# Minibinder design against an Actinomycetes acyl carrier protein

The target was acyl carrier protein from Actinomycetes.

Target sequence: MNDSISARVRAIVGRLAKVDREIGGDDRLIEDLGLSSMALVELSVALESEFDLQPVGGDEAPADLATVADLEKLIAAAQSSATPAI

Starting minibinder: PLSPEELEEILEEFRRLKRLLARRYRKLAERVYGNPNASEEEKRRLRRVKRDAKRFMRREARRIGDEEAEEIVEEFEEAMDEIDEEAKANQ

Predicted complex (target, then binder):
């Protein structure tokens, strides 16, 4: 299904977050899922690989991405622009 | 204050992160140096990725505040330079 971005993101987040529940879009990466700064970098690398994204340089966690849904939106936007087919 | 056990867990996580970031960089460097037609944008991106990874590793070592974390950073920085040399030699 075309909601596969969400399922794939949440599978990766779930591996890293170590919470004993389903991951929801409203979950905050730091406050609700407890991801450390190192885990956030690990997450960004995993997402780059999963979605074939351009590497994101950065010396800190993605400060503007508070929730899982924010990640999903960013990845969806990046994938639509990576194919300039119009 | 961190217990010795907690510190060792953090250092093990840091070593794992070092290997992850080095492996990631190796793939990128091999792609760029292995392509004689690589664009200037791709080359700039590779340089930015290297710089930002080193900056992040240094910041994390300062947060940990342990001599072994500093050694991990030194190993990482040396590995980054070796990756560049190997990727250039193999093109």
């Amino acid at each position: 299904m075309n909601d596969s971005i969400s399922a794939r993101v949440r599978a990766i987040v779930g591996r890293l977050a170590k919470v004993d529940r389903e991951i929801g879009g409203d979950d905050r990466l730091i406050e609700d899922l407890g991801l450390s700064s190192m885990a956030l970098v690990e997450l960004s690398v995993a997402l780059e690989s999963e979605f074939d994204l351009q590497p994101v340089g950065g010396d800190e966690a993605p400060a503007d991405l508070a929730t899982v849904a924010d990640l999903e939106k960013l990845i969806a936007a990046a994938q639509s622009s990576a194919t300039p087919a119009i | 204050p961190l217990s010795p056990e907690e510190l060792e867990e953090i250092l093990e996580e840091f070593r794992r992160l070092k290997r992850l970031l080095a492996r990631r960089y190796r793939k990128l460097a091999e792609r760029v140096y292995g392509n004689p037609n690589a664009s200037e944008e791709e080359k700039r991106r590779l340089r930015r990725v290297k710089r930002d990874a080193k900056r992040f590793m240094r910041r994390e070592a300062r947060r940990i505040g342990d001599e072994e974390a500093e050694e991990i950073v030194e190993e990482f920085e040396e590995a980054m330079d070796e990756i560049d040399e190997e990727a250039k030699a193999n093109q």

All structures and binding effects described here were predicted by computation, and none is an experimental finding.

## Round 1: Val49Leu

As a result of Val49Leu, predicted affinity decreased. Binder position 49, on helix 2, only grazed target Pro55 with either side chain. Elsewhere, binder Arg16 gained a salt bridge to target Glu42, while binder Asp52 stopped packing against target Gly58. This trade did not clearly explain the decline, and the starting design remained the baseline.

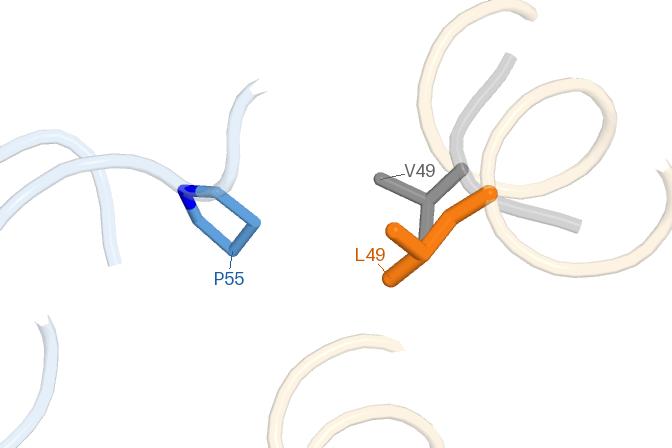
Val49Leu beside target Pro55, with the old side chain in gray, the new one in orange and the target in blue. Here and below, any dashes link polar atoms that lie close in one sampled model; the text counts only contacts that most of the models share.

## Round 2: Arg24Phe, Arg59Met and Glu60Asp

With Arg24Phe, Arg59Met and Glu60Asp swapped in, the design ended up a far weaker predicted binder. In the baseline, Arg24 on helix 1 and Arg59 on helix 2 formed salt bridges with target Glu48 and Asp59, respectively, and binder Glu60 hydrogen-bonded to target Ser37. The variant could not be placed reliably. Removing two positive charges facing an acidic surface was a plausible cause, though the swaps were not separated.

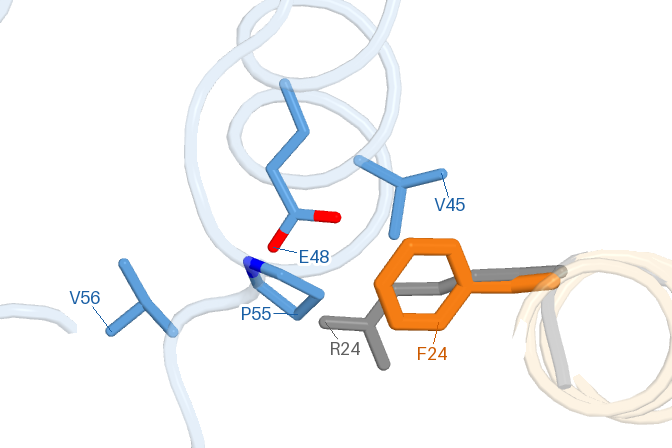
Arg24Phe overlaid on the baseline pose, with target Val45, Glu48, Pro55 and Val56.

## Round 3: Leu17Phe

What Leu17Phe did to predicted binding was reduce it sharply. Binder Leu17, on helix 1, rested against target Met38 and Val41, and phenylalanine touched the same pair. The contacts alone did not explain the loss, but a bulky, flat ring may have fitted this hydrophobic spot less well than leucine.

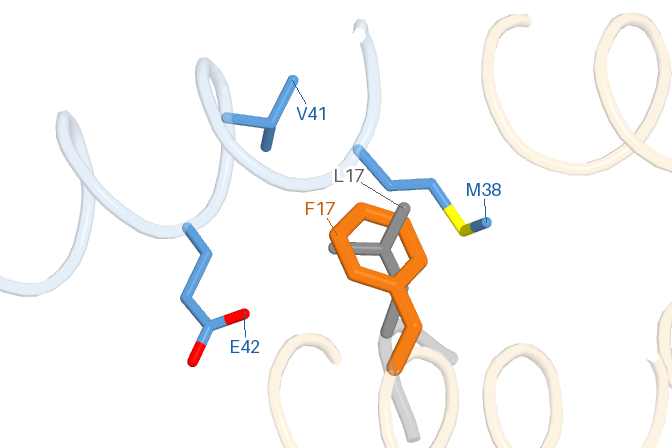
Leu17Phe with target Met38, Val41 and Glu42.

## Round 4: Phe14Leu, Leu21Ile and Arg45Glu

Together, Phe14Leu, Leu21Ile and Arg45Glu were predicted to strongly disfavor complex formation. On helix 1, binder Phe14 had packed against target Met38, and binder Leu21 had brushed target Val41 and Val45. On helix 2, binder Arg45 had lightly touched target Gln54 and Pro55. No dependable pose emerged. The charge reversal or isoleucine's lower helix propensity could have contributed.

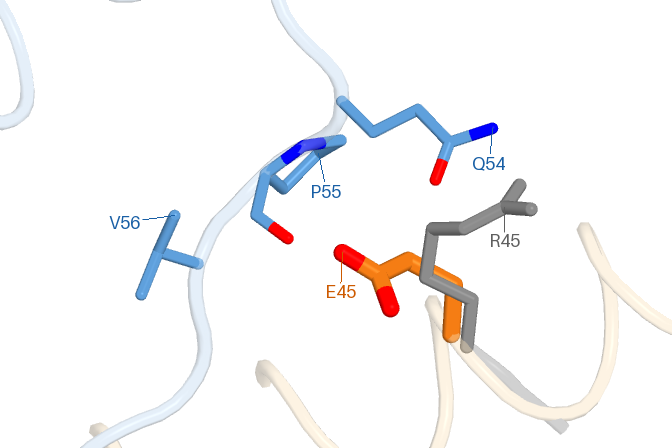
Arg45Glu overlaid on the baseline pose, with target Gln54, Pro55 and Val56.

## Round 5: Leu17Met, Arg24Glu and Phe56Tyr

The variant carrying Leu17Met, Arg24Glu and Phe56Tyr was compared with the baseline, and its computed binding was judged far worse. Binder Leu17 and Phe56 had converged on target Met38 and Val41 from helices 1 and 2. The new pose was uncertain, but Arg24Glu would have replaced a salt bridge to target Glu48 with like charges, and tyrosine would have brought a hydroxyl to a largely hydrophobic contact.

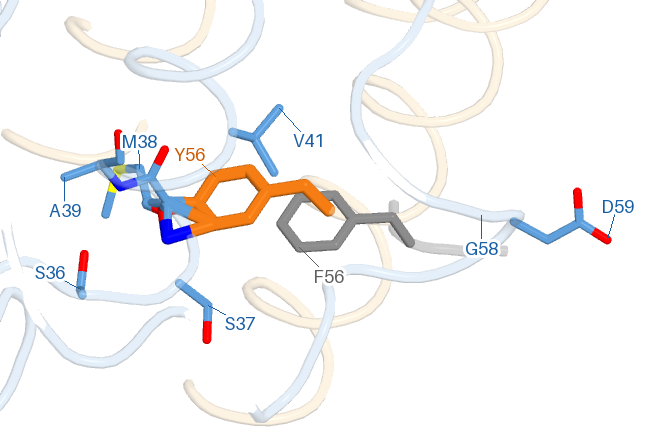
Phe56Tyr with nearby target residues, including Ser37, Met38, Val41 and Asp59.

## Round 6: Leu20Phe, Arg24Pro and Phe56Met

The combination of Leu20Phe, Arg24Pro and Phe56Met was highly unfavorable for modelled binding. Binder Leu20, on helix 1, had lain against target Glu42 and Val45, sharing the latter with binder Arg24. The variant had no trustworthy placement. Proline could not keep the salt bridge to target Glu48 and may have distorted the helix, while the other swaps reshaped two packing residues.

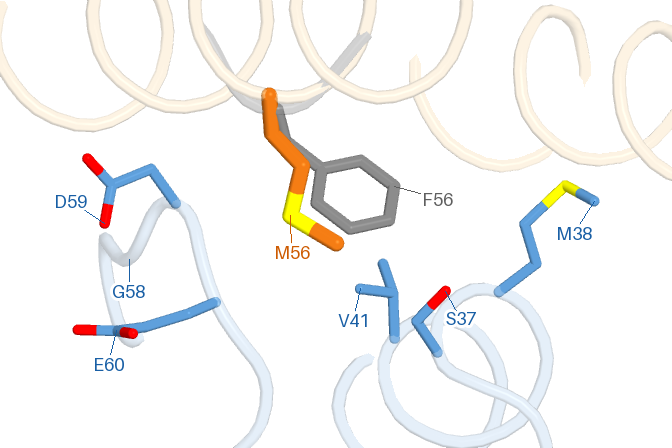
Phe56Met overlaid on the baseline pose, with target residues including Met38, Val41 and Asp59.

## Round 7: Glu13Lys

As a result of Glu13Lys, predicted affinity fell steeply. Binder Glu13, on helix 1, had packed against target Met38, and with lysine the binder found no reliable pose. That packing contact did not explain so large an effect. Although the target was acidic, adding positive charge was evidently no general recipe.

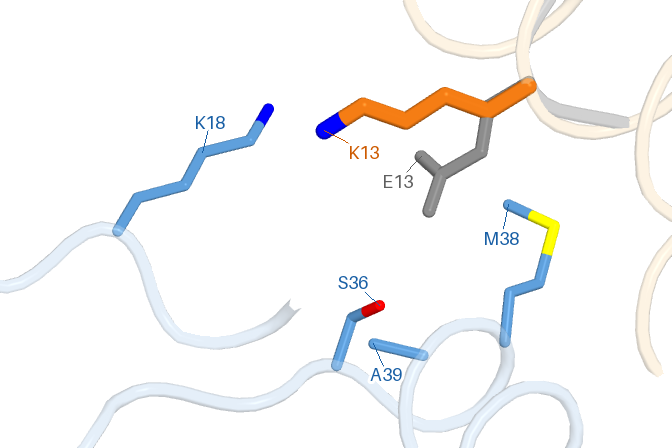
Glu13Lys overlaid on the baseline pose, with target Lys18, Ser36, Met38 and Ala39.

## Round 8: Leu20Ile, Leu28Tyr and Val49Leu

With Leu20Ile, Leu28Tyr and Val49Leu swapped in, the design ended up a stronger predicted binder. On helix 1, binder Tyr28 kept leucine's contact with target Pro55 and added packing and a hydrogen bond with target Glu48. Binder Ile20 still met target Glu42 and Val45, and binder Leu49 now packed against target Pro55. The changes at binder Arg16 and Asp52 seen in round 1 recurred.

Tyrosine was a plausible contributor, offering a ring to the proline and a hydroxyl to the carboxylate. It was never tested alone, however, and Val49Leu by itself had fared worse. All three swaps entered the baseline.

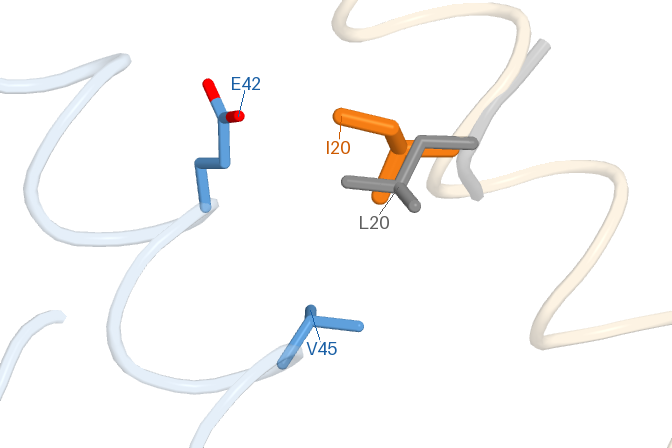
Leu20Ile with target Glu42 and Val45.

## Round 9: Phe14Leu

What Phe14Leu did to predicted binding, relative to the new baseline, was essentially nothing. Both side chains packed against target Met38, suggesting that this contact did not need an aromatic ring. It also hinted that the other swaps mattered more in round 4, although the baseline had since changed. Binder Phe14 was kept.

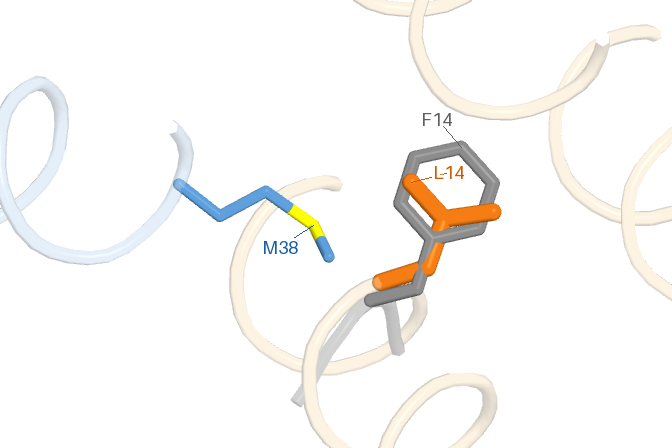
Phe14Leu beside target Met38.

## Round 10: Ile10Phe, Arg24Lys and Leu49Met

Ile10Phe, Arg24Lys and Leu49Met together were expected to disfavor complex formation heavily. Binder Phe10, on helix 1, packed against target Met38, which isoleucine had only grazed. Binder Lys24 retained arginine's contacts with target Val45 and Glu48, and binder Met49 stayed on target Pro55.

The losses appeared elsewhere: binder Tyr28 let go of target Glu48, and binder Arg63 lost its hydrogen bond to target Ser37, although binder Phe56 now touched that serine. Binder Glu13 also came close to the like-charged target Glu42. These shifts may have outweighed the added packing, and the swaps were dropped.

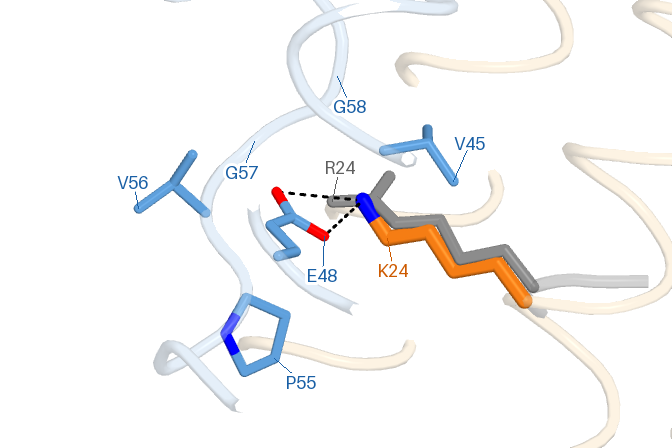
Arg24Lys with target Val45, Glu48 and the loop from Pro55 to Gly58.

## Round 11: Ala53Asp

Set against the baseline, the Ala53Asp variant was judged better in computed binding. Binder Ala53, on helix 2, had made no consistent target contact, whereas aspartate hydrogen-bonded to the backbone of target Gly58. Glycine leaves its backbone NH accessible, which may explain why a carboxylate suited this otherwise acidic loop.

Binder Arg24 also gained a hydrogen bond to the backbone of target Val56, and binder Asp52 packed against target Gly57, though it approached the like-charged target Glu60. Ala53Asp was carried into the baseline.

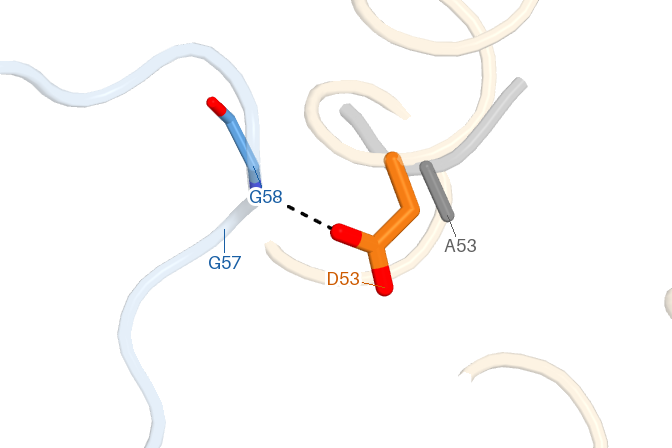
Ala53Asp with target Gly57 and Gly58.

## Round 12: Arg48Asn

Arg48Asn was neutral for modelled binding. Neither side chain at this helix 2 position held a steady contact with the target, consistent with the charge being dispensable there. The baseline kept its arginine.

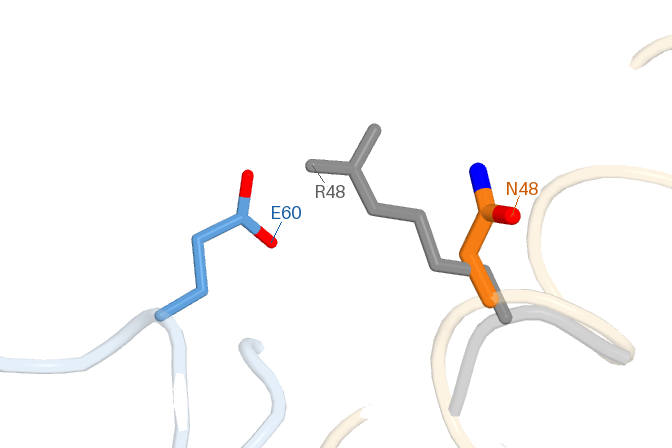
Arg48Asn with target Glu60.

## Round 13: Arg24Asp, Leu49Phe and Arg55Glu

As a result of Arg24Asp, Leu49Phe and Arg55Glu, predicted affinity dropped greatly. In the baseline, binder Arg24 linked target Val45 and Glu48 with Pro55 and Val56 in the target's loop. On helix 2, binder Leu49 and Arg55 rested on target Pro55 and Asp59, respectively. The variant's placement was unreliable, but two new carboxylates facing acidic residues suggested repulsion.

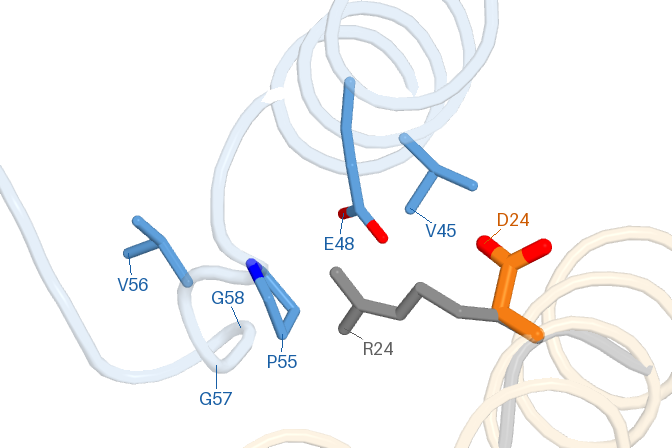
Arg24Asp overlaid on the baseline pose, with target Val45, Glu48 and Pro55 through Gly58.

## Round 14: Arg24Glu, Tyr28Glu and Phe56Glu

With Arg24Glu, Tyr28Glu and Phe56Glu swapped in, the design ended up a much weaker predicted binder. Binder Arg24 and Tyr28 had both engaged target Glu48, and binder Phe56 had covered target Ser37, Met38, Val41 and Gly58. No convincing pose was found. The glutamates probably set like charges around target Glu48 and removed hydrophobic cover from target Met38 and Val41.

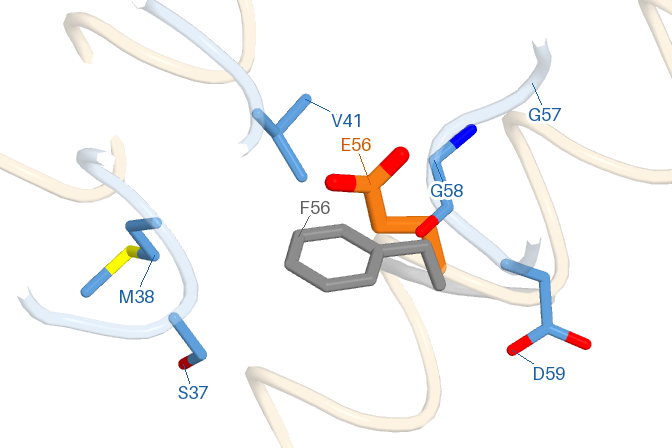
Phe56Glu overlaid on the baseline pose, with target residues including Ser37, Met38, Val41 and Gly58.

## Round 15: Ile20Tyr, Arg55Glu and Arg59Lys

What Ile20Tyr, Arg55Glu and Arg59Lys did to predicted binding was reduce it severely. Binder Tyr20 kept the contact with target Glu42 but lost target Val45. Binder Glu55 gave up arginine's contact with target Asp59, while binder Lys59 preserved the salt bridge to it.

Elsewhere, binder Phe56 came off target Met38, binder Glu13 neared target Glu42, and binder Arg45 gained packing with target Gln54. Poorer hydrophobic packing and charge repulsion could both have contributed.

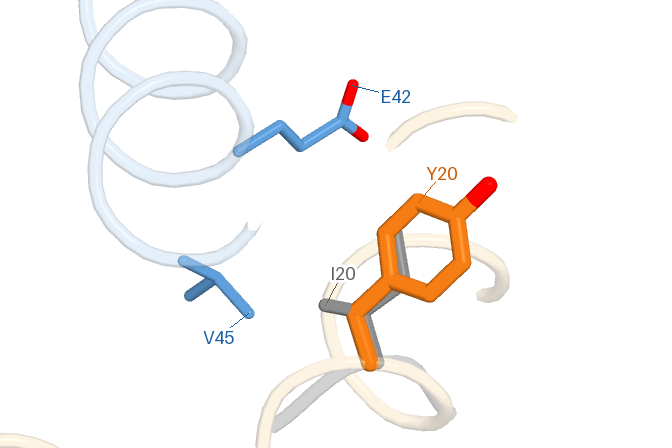
Ile20Tyr with target Glu42 and Val45.

## Round 16: Glu60Asp

Glu60Asp was predicted to disfavor complex formation. At binder position 60, on helix 2, both acids hydrogen-bonded to target Ser37 and packed against target Met38, so the contacts left the decline unexplained. Aspartate, one methylene shorter, may have reached those partners with poorer geometry.

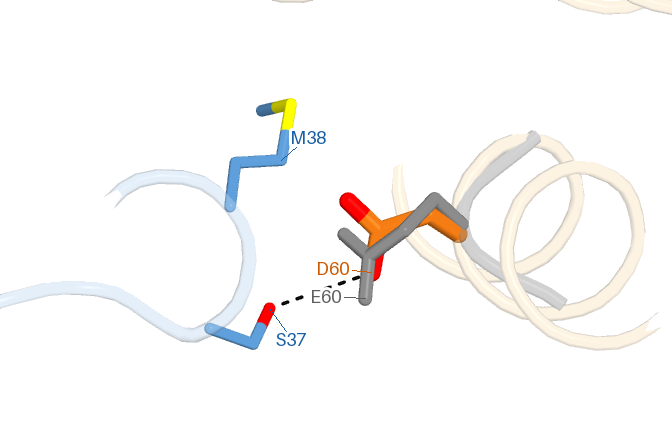
Binder Glu60Asp with target Ser37 and Met38.

## Round 17: Ile20Asn, Asp52Lys and Glu60Leu

The set of Ile20Asn, Asp52Lys and Glu60Leu was very unfavorable for modelled binding. Binder Asn20 hydrogen-bonded to target Glu42 but lost isoleucine's packing there and on target Val45. Binder Leu60 still touched target Met38 but could not hydrogen-bond to target Ser37. Binder Lys52 left target Asp59 and turned the like-charge pairing with target Glu60 into a salt bridge.

Binder Arg24 also lost its bond to target Val56, binder Tyr28 separated from target Glu48, and the round 15 shifts at binder Glu13 and Arg45 recurred. The new polar contacts apparently did not make up for these changes.

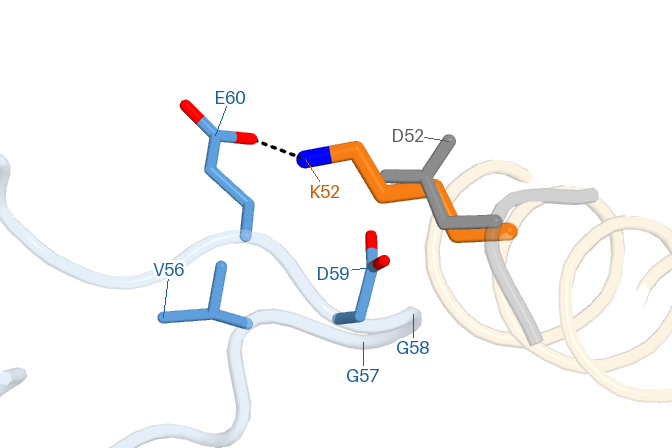
Asp52Lys with the target loop from Val56 to Glu60.

## The design with Leu20Ile, Leu28Tyr, Val49Leu and Ala53Asp

The best design was the baseline set in round 11, which included the round 8 swaps. Its predicted binding was far better than that of the starting design, and its interface was modelled with confidence.

Final sequence: PLSPEELEEILEEFRRLKRILARRYRKYAERVYGNPNASEEEKRRLRRLKRDDKRFMRREARRIGDEEAEEIVEEFEEAMDEIDEEAKANQ

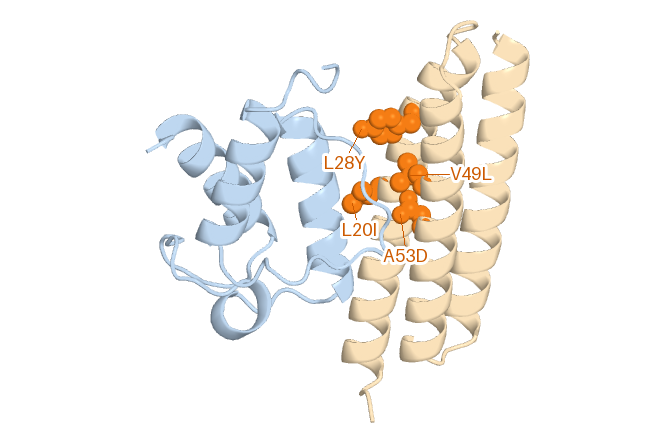
The final complex, with the target in pale blue, the binder in pale orange and the side chains of binder Ile20, Tyr28, Leu49 and Asp53 as orange spheres.

## What the predictions favored

Along the target's helix, the predictions favored hydrophobic cover for Met38, Val41 and Val45, supplied by binder Phe14, Leu17, Ile20 and Phe56. Position 14 accepted leucine, but position 17 did not accept phenylalanine. Variants with aromatic or polar residues at 20, or any replacement at 56, fared badly, though always alongside other swaps.

Polar binder residues bordered this patch: Glu60 and Arg63 bonded to target Ser37, Glu13 to target Ser36, and Arg16 to target Glu42. Single swaps argued against shortening binder Glu60 or making Glu13 a lysine.

At target Glu48 and Pro55, the favored binder arrangement was Arg24 and Tyr28, each combining packing with polar bonding, and Leu49 against the proline. Every variant replacing Arg24 did far worse, even with lysine, although none isolated that swap.

Along the target's loop, the predictions favored binder Asp53 bonded to the backbone of target Gly58, with binder Arg55 and Arg59 beside target Asp59. Charge appeared to matter locally: an acid helped where it met backbone, whereas variants that put acids opposite target Glu48 or Asp59 were consistently predicted to bind far more weakly.